Target: Cupin domain protein, from Planctomycetia: MQQNLFGNIPSSLPDELIETLASGDKVRVERIVSQGHHSAEDFWYDQEEAEWVLLLKGNARLVFQDPAEAVELQPGDYVLIAAHRKHRVDWTAPDTQTIWLAVFFRESTDD
Starting binder: SQEEERAGKALARFQREMEEGELSPEEQLEMLIEVFEQFEKVPEFAGIAQIILEMLREELERVREEAQQ

Computed backbone of the complex, before any changes:
């Protein structure tokens, strides 16, 4: 099991590095590493899962709809994204690696 | 598992409290610690939960010290 969220990261990242750290029936934990990667301006995530995301290193900006909001993230900041709340990554710092820890989860339902 | 279901419900409760906007930064961290203490009981998540808990506990200490200034 990996014991250091800052380790084992390649120096070159042509695409975001996404690694599942733990997974169960309704919860998934990922480490995401970005370096200048961002969503297309007209692209919006609309996820079945809620997401608690913590920025561990670097800098990023998230943009939301309903209500429209932009959030600047520094290391230590976290954001809770409700299921189906449309959002996108506006930018990540191009001159450093930005490391995210994301917990995706679904509320228990009686389906 | 029952433990995973309990941990997920704890996280969902945290989400609802956050949406209400009534929690202080200290209270948010305390609830997150409780959440990940539940995840620590789930074998699939125990390792990552321990790492997250260490970070949350350090941040809670900083927030408490900042509140004392």
């Amino acid at each position: 099991m990996q014991q250091n969220l800052f380790g084992n990261i390649p120096s070159s990242l042509p695409d975001e590095l996404i690694e599942t750290l733990a997974s169960g029936d309704k919860v998934r934990v990922e480490r995401i590493v970005s370096q200048g990667h961002h969503s297309a301006e007209d692209f919006w995530y609309d996820q079945e899962e809620a997401e608690w995301v913590l920025l561990l290193k670097g800098n990023a900006r998230l943009v939301f709809q309903d209500p429209a909001e932009a959030v600047e993230l520094q290391p230590g900041d976290y954001v809770l994204i409700a299921a189906h709340r449309k959002h996108r990554v506006d930018w990540t710092a191009p001159d450093t690696q930005t490391i995210w820890l994301a917990v995706f989860f679904r509320e228990s339902t009686d389906d | 598992s029952q433990e995973e279901e309990r941990a997920g419900k704890a996280l969902a409760r945290f989400q609802r409290e956050m949406e209400e906007g009534e929690l202080s930064p200290e209270e948010q961290l305390e609830m997150l610690i409780e959440v990940f203490e539940q995840f620590e009981k789930v074998p699939e998540f125990a390792g990552i939960a321990q790492i997250i808990l260490e970070m949350l506990r350090e941040e809670l200490e900083r927030v408490r010290e900042e509140a004392q200034q």

Nothing here was measured in an experiment; the structures and the binding effects alike are computational predictions.

## Candidate 1: G47R

Following G47R, the binder–target complex was predicted to show severely impaired binding, so the change was dropped. G47 opens the binder's third helix and had no steady contact with the target. Arginine put a long, charged side chain there, which lay against the target's Q2, while the binder's I51 lost its contact with the target's Q3. These small shifts don't account for so large a predicted drop.

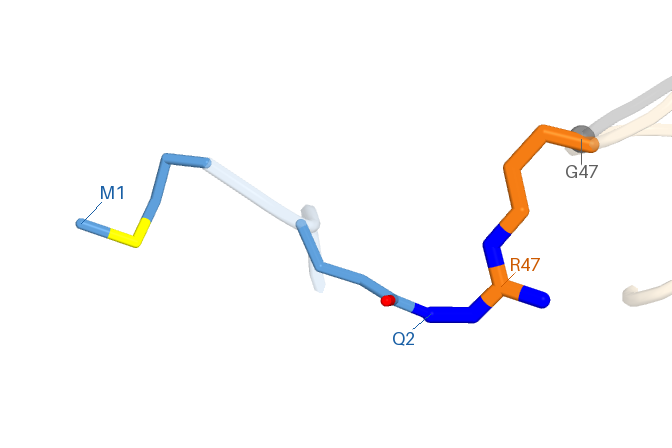
G47R, with the old side chain in gray, the new one in orange and the target's M1 and Q2 in blue. The close-ups each come from a single predicted structure, whose polar contacts are dashed; the text goes by what most predictions agree on, which may be fewer bonds.

## Candidate 2: G8L

Now, when it comes to G8L, binding to the target was predicted to get better, and the change was carried forward. G8 sits on the binder's first helix and, having no side chain, made no steady contact. L8 reached the target's K26 and F105. The likely reason is that a greasy side chain covered surface that glycine had left open, including the aromatic F105.

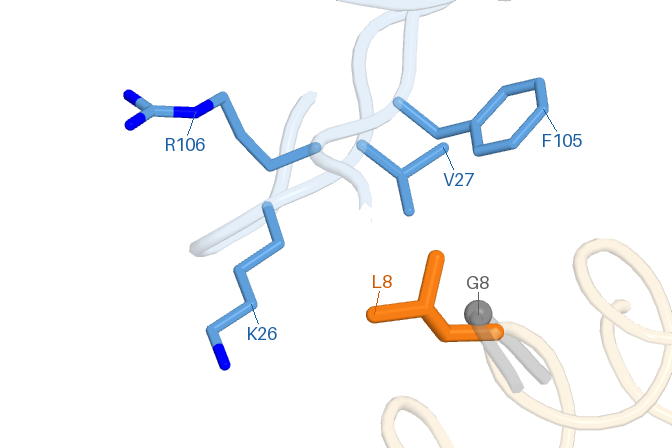
G8L, with the target's K26, V27, F105 and R106.

## Candidate 3: F36Y

With F36Y, the best design so far was expected to be roughly matched as a binder of the target, not beaten, so F36 stayed. This residue, on the binder's second helix, packed against the target's W52 and V103. Tyrosine kept W52 but lost V103, while the binder's Q15 gained a contact with the target's E107. Tyrosine is still a large aromatic ring, which probably explains why so little changed.

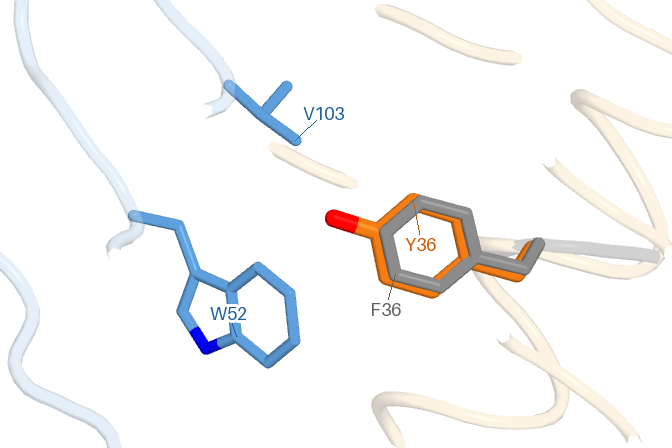
F36Y, with the target's W52 and V103.

## Candidate 4: E5R

Next to the best design so far, the E5R variant was predicted to bind the target about equally well, and it was not kept. E5, on the binder's first helix, formed a salt bridge with the target's K26. Arginine carries the same positive charge as K26, so the bridge was gone, and R5 made no steady contact of its own. Q15 of the binder also lost a hydrogen bond to the target's E107. The salt bridge seems to have contributed little to the predicted binding.

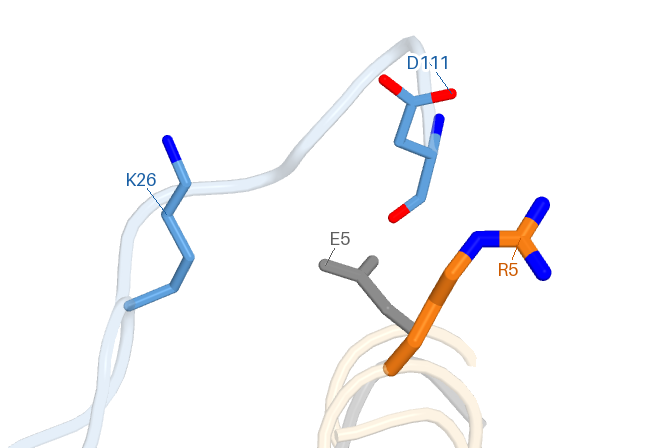
E5R, with the target's K26 and D111.

## Candidate 5: E44S

Following E44S, the binder–target complex was predicted to show essentially unchanged binding, and E44 was retained. The residue lies in the loop before the binder's third helix, where it only grazed the target's A22 and S23. The shorter serine did the same. Elsewhere on the binder, F14 lost contact with the target's L80, and Q15 lost its hydrogen bond to E107. A side chain at the rim of the contact probably has little influence.

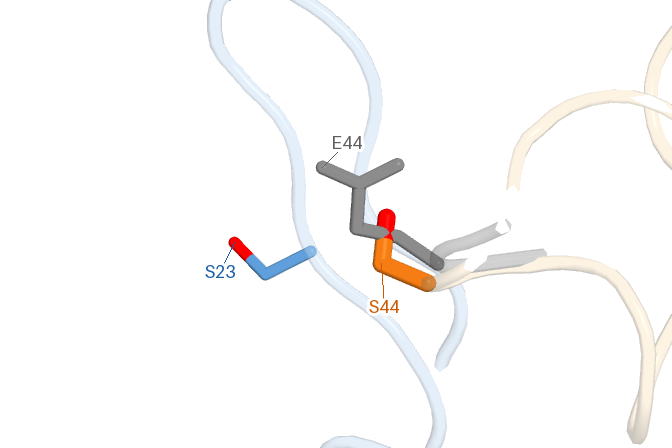
E44S, with the target's S23.

## Candidate 6: A12R

Now, when it comes to A12R, binding to the target was predicted to get better, and R12 joined L8 in the best design so far. A12, on the binder's first helix, was too short for any steady contact. R12 packed against the target's F105, E107 and S108, and its side chain hydrogen-bonded to the backbone of R106 and E107. The gain probably came from a longer, polar side chain reaching a stretch of target that alanine could not.

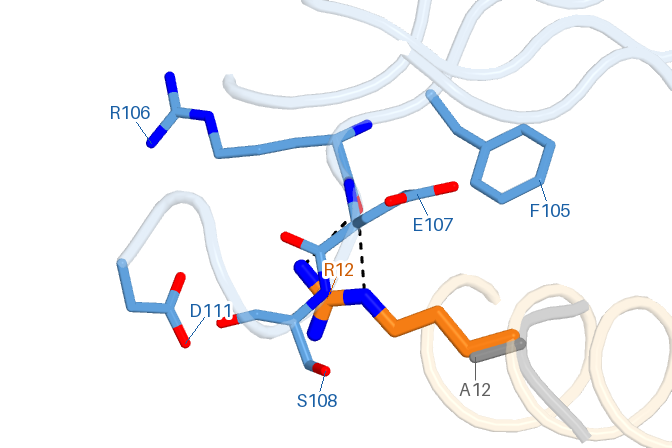
A12R, with the target's F105, R106, E107, S108 and D111.

## Candidate 7: L11N

With L11N, the best design so far was expected to remain much the stronger binder of the target, so L11 was kept. On the binder's first helix, L11 packed against the target's F105. The model could not place N11 with any confidence. Asparagine is polar and a poor partner for an aromatic ring, which may be why the predicted loss was large.

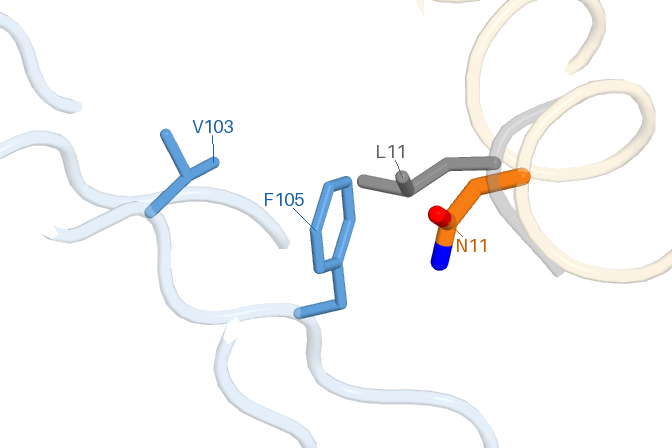
L11N, with the target's V103 and F105.

## Candidate 8: E59N

Next to the best design so far, the E59N variant was predicted to bind the target about equally well, and it was set aside. E59, on the binder's third helix, had no steady contact, and N59 did no more than graze the target's G76. The binder's I52 and L56 both picked up contact with the target's W52, yet the prediction hardly moved. This position appears to lie outside the part of the interface that matters.

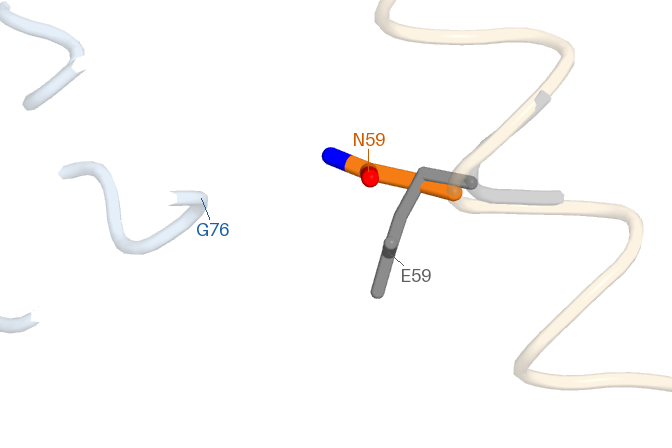
E59N, with the target's G76.

## Candidate 9: L32V

Following L32V, the binder–target complex was predicted to show impaired binding, and L32 was restored. This residue, on the binder's second helix, packed against the target's W52 and Y78. The shorter valine held on to W52 but lost Y78, and the binder's Q28 lost its hydrogen bond to Y78 as well. Lost bulk between two aromatic residues is a plausible cause.

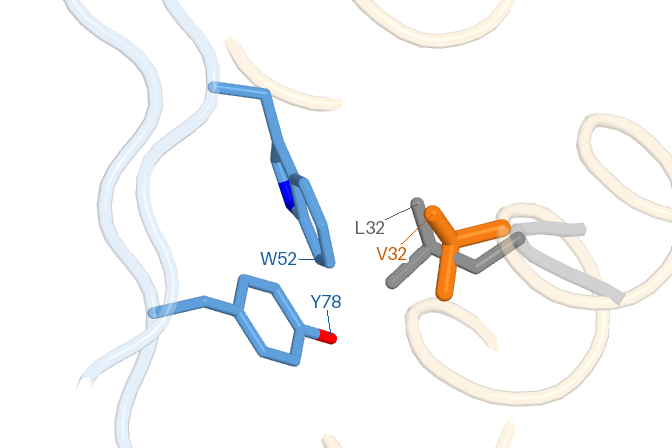
L32V, with the target's W52 and Y78.

## Candidate 10: F45W

Now, when it comes to F45W, binding to the target was predicted to stay about where it was, and F45 was kept. This loop residue packed against the target's A22, S23, G24, V27 and V29. The larger W45 kept A22, V27 and V29, gave up S23 and G24, and added R28 and V103. Meanwhile the binder's E4 lost its hydrogen bond to the backbone of the target's K26. Either aromatic side chain seems to suit this mostly nonpolar patch.

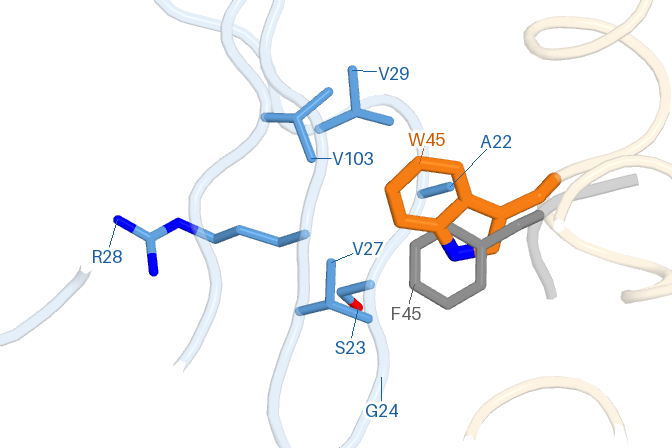
F45W, with the target's A22, S23, G24, V27, R28, V29 and V103.

## Candidate 11: R12E

With R12E, the best design so far was expected to be about matched as a binder of the target, and R12 stayed. Glutamate reversed the charge and gave up the contacts with the target's F105 and E107. It packed instead against S108, with hydrogen bonds to that residue's side chain and backbone. Since two opposite charges scored alike, reach and hydrogen bonding probably matter more here than the sign of the charge.

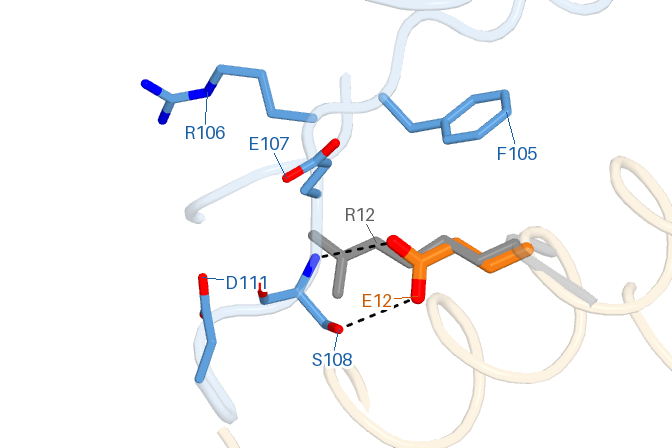
R12E, with the target's F105, R106, E107, S108 and D111.

## Candidate 12: M18L

Next to the best design so far, the M18L variant was predicted to bind the target about equally well, and M18 was kept. On the binder's first helix, M18 packed against the target's L80, and so did L18. The binder's F14 also gained contact with L80. Both side chains are nonpolar and similar in size, so a near tie is unsurprising.

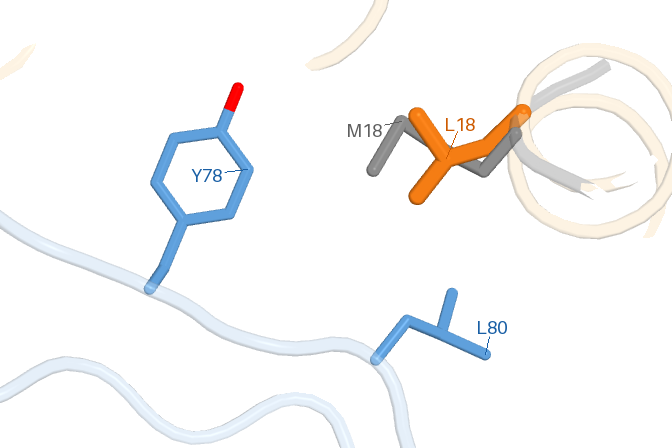
M18L, with the target's Y78 and L80.

## Candidate 13: E4R

Following E4R, the binder–target complex was predicted to show severely impaired binding, so E4 stayed. Near the start of the binder's first helix, E4 packed against the target's G24 and D25, and its side chain hydrogen-bonded to the backbone of D25 and K26. R4 kept only the bond to D25's backbone. The binder's E5 also lost its salt bridge with K26, and I48 lost the target's L5. Opposite charges at R4 and D25 did not rescue the design; the lost hydrogen bond and packing probably hurt it.

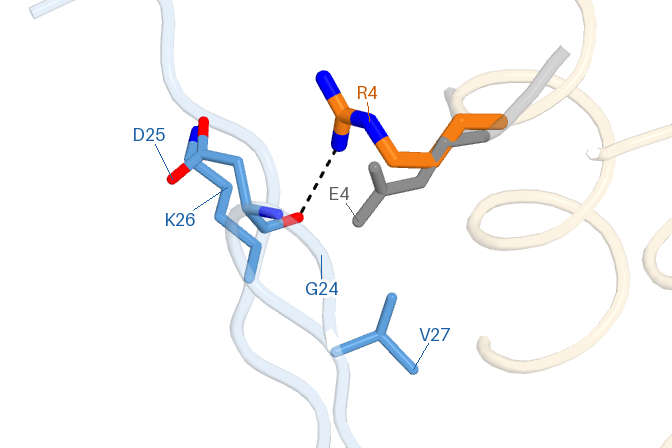
E4R, with the target's G24, D25, K26 and V27.

## Candidate 14: E5L

Now, when it comes to E5L, binding to the target was predicted to stay about where it was, and E5 was retained. The glutamate bridged to the target's K26 but also sat close to the like-charged D25. L5 had neither interaction and no steady contact. Attraction and repulsion may roughly have cancelled.

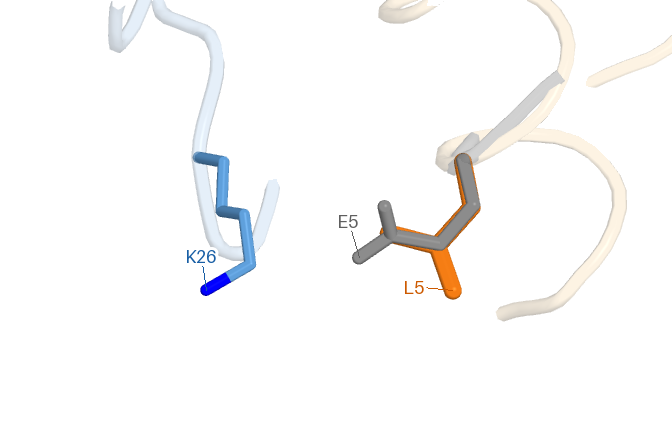
E5L, with the target's K26.

## Candidate 15: E20A

With E20A, the best design so far was expected to be about matched as a binder of the target, and E20 stayed. On the binder's first helix, neither the glutamate nor the alanine had steady contact with the target, which fits the flat prediction.

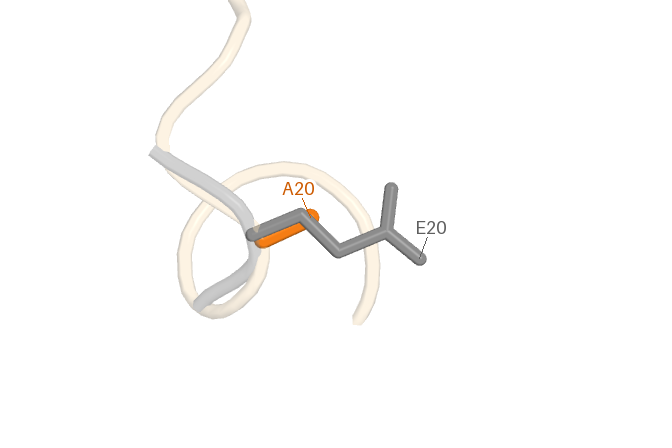
E20A, where no target residue is close enough to be drawn.

## Candidate 16: L8Y

Next to the best design so far, the L8Y variant was predicted to bind the target about equally well, and L8 was kept. Y8 still packed against the target's K26, but exchanged F105 for R106, with a hydrogen bond to R106's backbone. The binder's E4 lost its bond to K26's backbone, and R12 lost S108. New contacts probably offset lost ones.

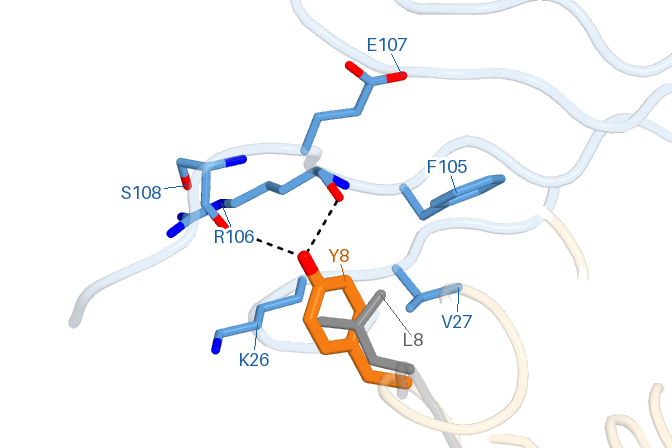
L8Y, with the target's K26, V27, F105, R106, E107 and S108.

## Candidate 17: F45D

Following F45D, the binder–target complex was predicted to show severely impaired binding, and F45 stayed. The phenylalanine's contacts with the target's A22, S23, G24, V27 and V29 had no reliable replacement, because D45 could not be placed confidently. A small, charged side chain is a poor match for a mostly nonpolar patch.

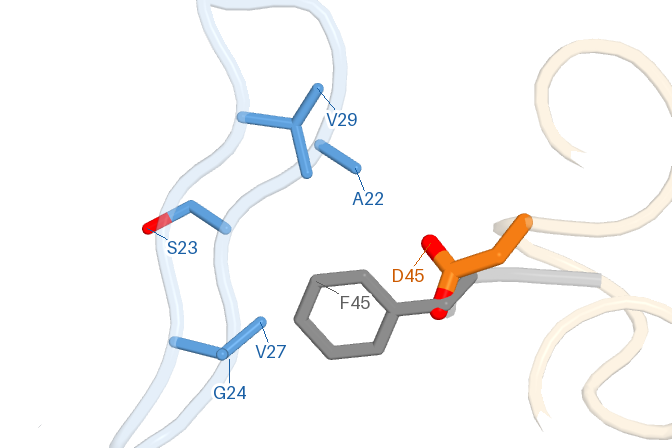
F45D, with the target's A22, S23, G24, V27 and V29.

## Candidate 18: E44Q

Now, when it comes to E44Q, binding to the target was predicted to stay about where it was, and E44 was kept. Q44 grazed the target's A22 and S23 as before, and G24 too. Removing the charge made little difference at this marginal spot.

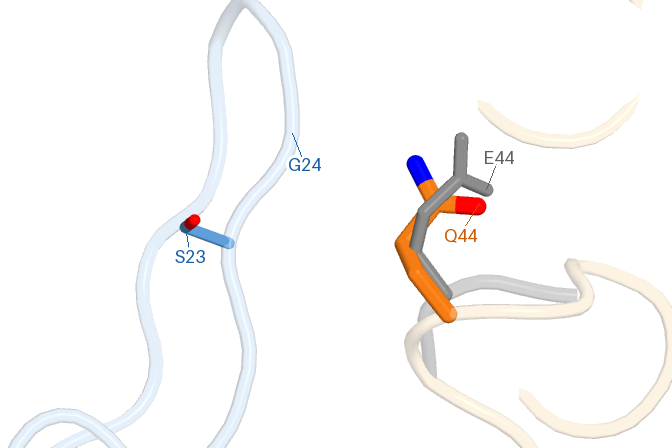
E44Q, with the target's S23 and G24.

## What this target wants from a binder

The overall best design was the starting binder with G8L/A12R, predicted to bind far better than the start: SQEEERALKALRRFQREMEEGELSPEEQLEMLIEVFEQFEKVPEFAGIAQIILEMLREELERVREEAQQ

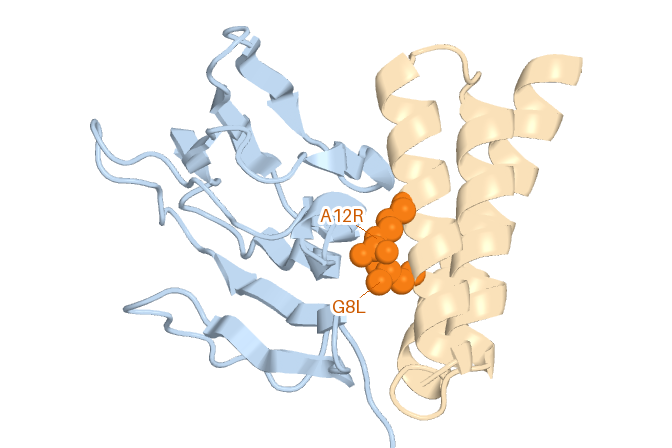
The whole final complex, with the target in pale blue, the binder in pale orange and the side chains that differ from the start as orange spheres.

The predictions favor a nonpolar core. Position 11 wants a greasy side chain against the target's F105, not asparagine. Position 32 wants leucine's bulk between W52 and Y78, and position 45 wants a large aromatic on the A22–V29 patch, never aspartate. Position 36 tolerated either aromatic tried, and position 18 either leucine or methionine.

Around that core, position 8 should carry a sizeable side chain, leucine or tyrosine, rather than glycine. Position 12 should carry a long polar one that reaches the target's 106–108 stretch; either charge served. Glutamate at position 4 is worth keeping for its hydrogen bonds to the target's backbone, and arginine there is best avoided. So is arginine at position 47, though the contacts don't say why.

Positions 5, 20, 44 and 59 looked permissive in the few changes tried. The binder's Q15, Q28, F39, I48, I51, I52 and M55 also touch the target, but were never changed themselves, so their importance remains open.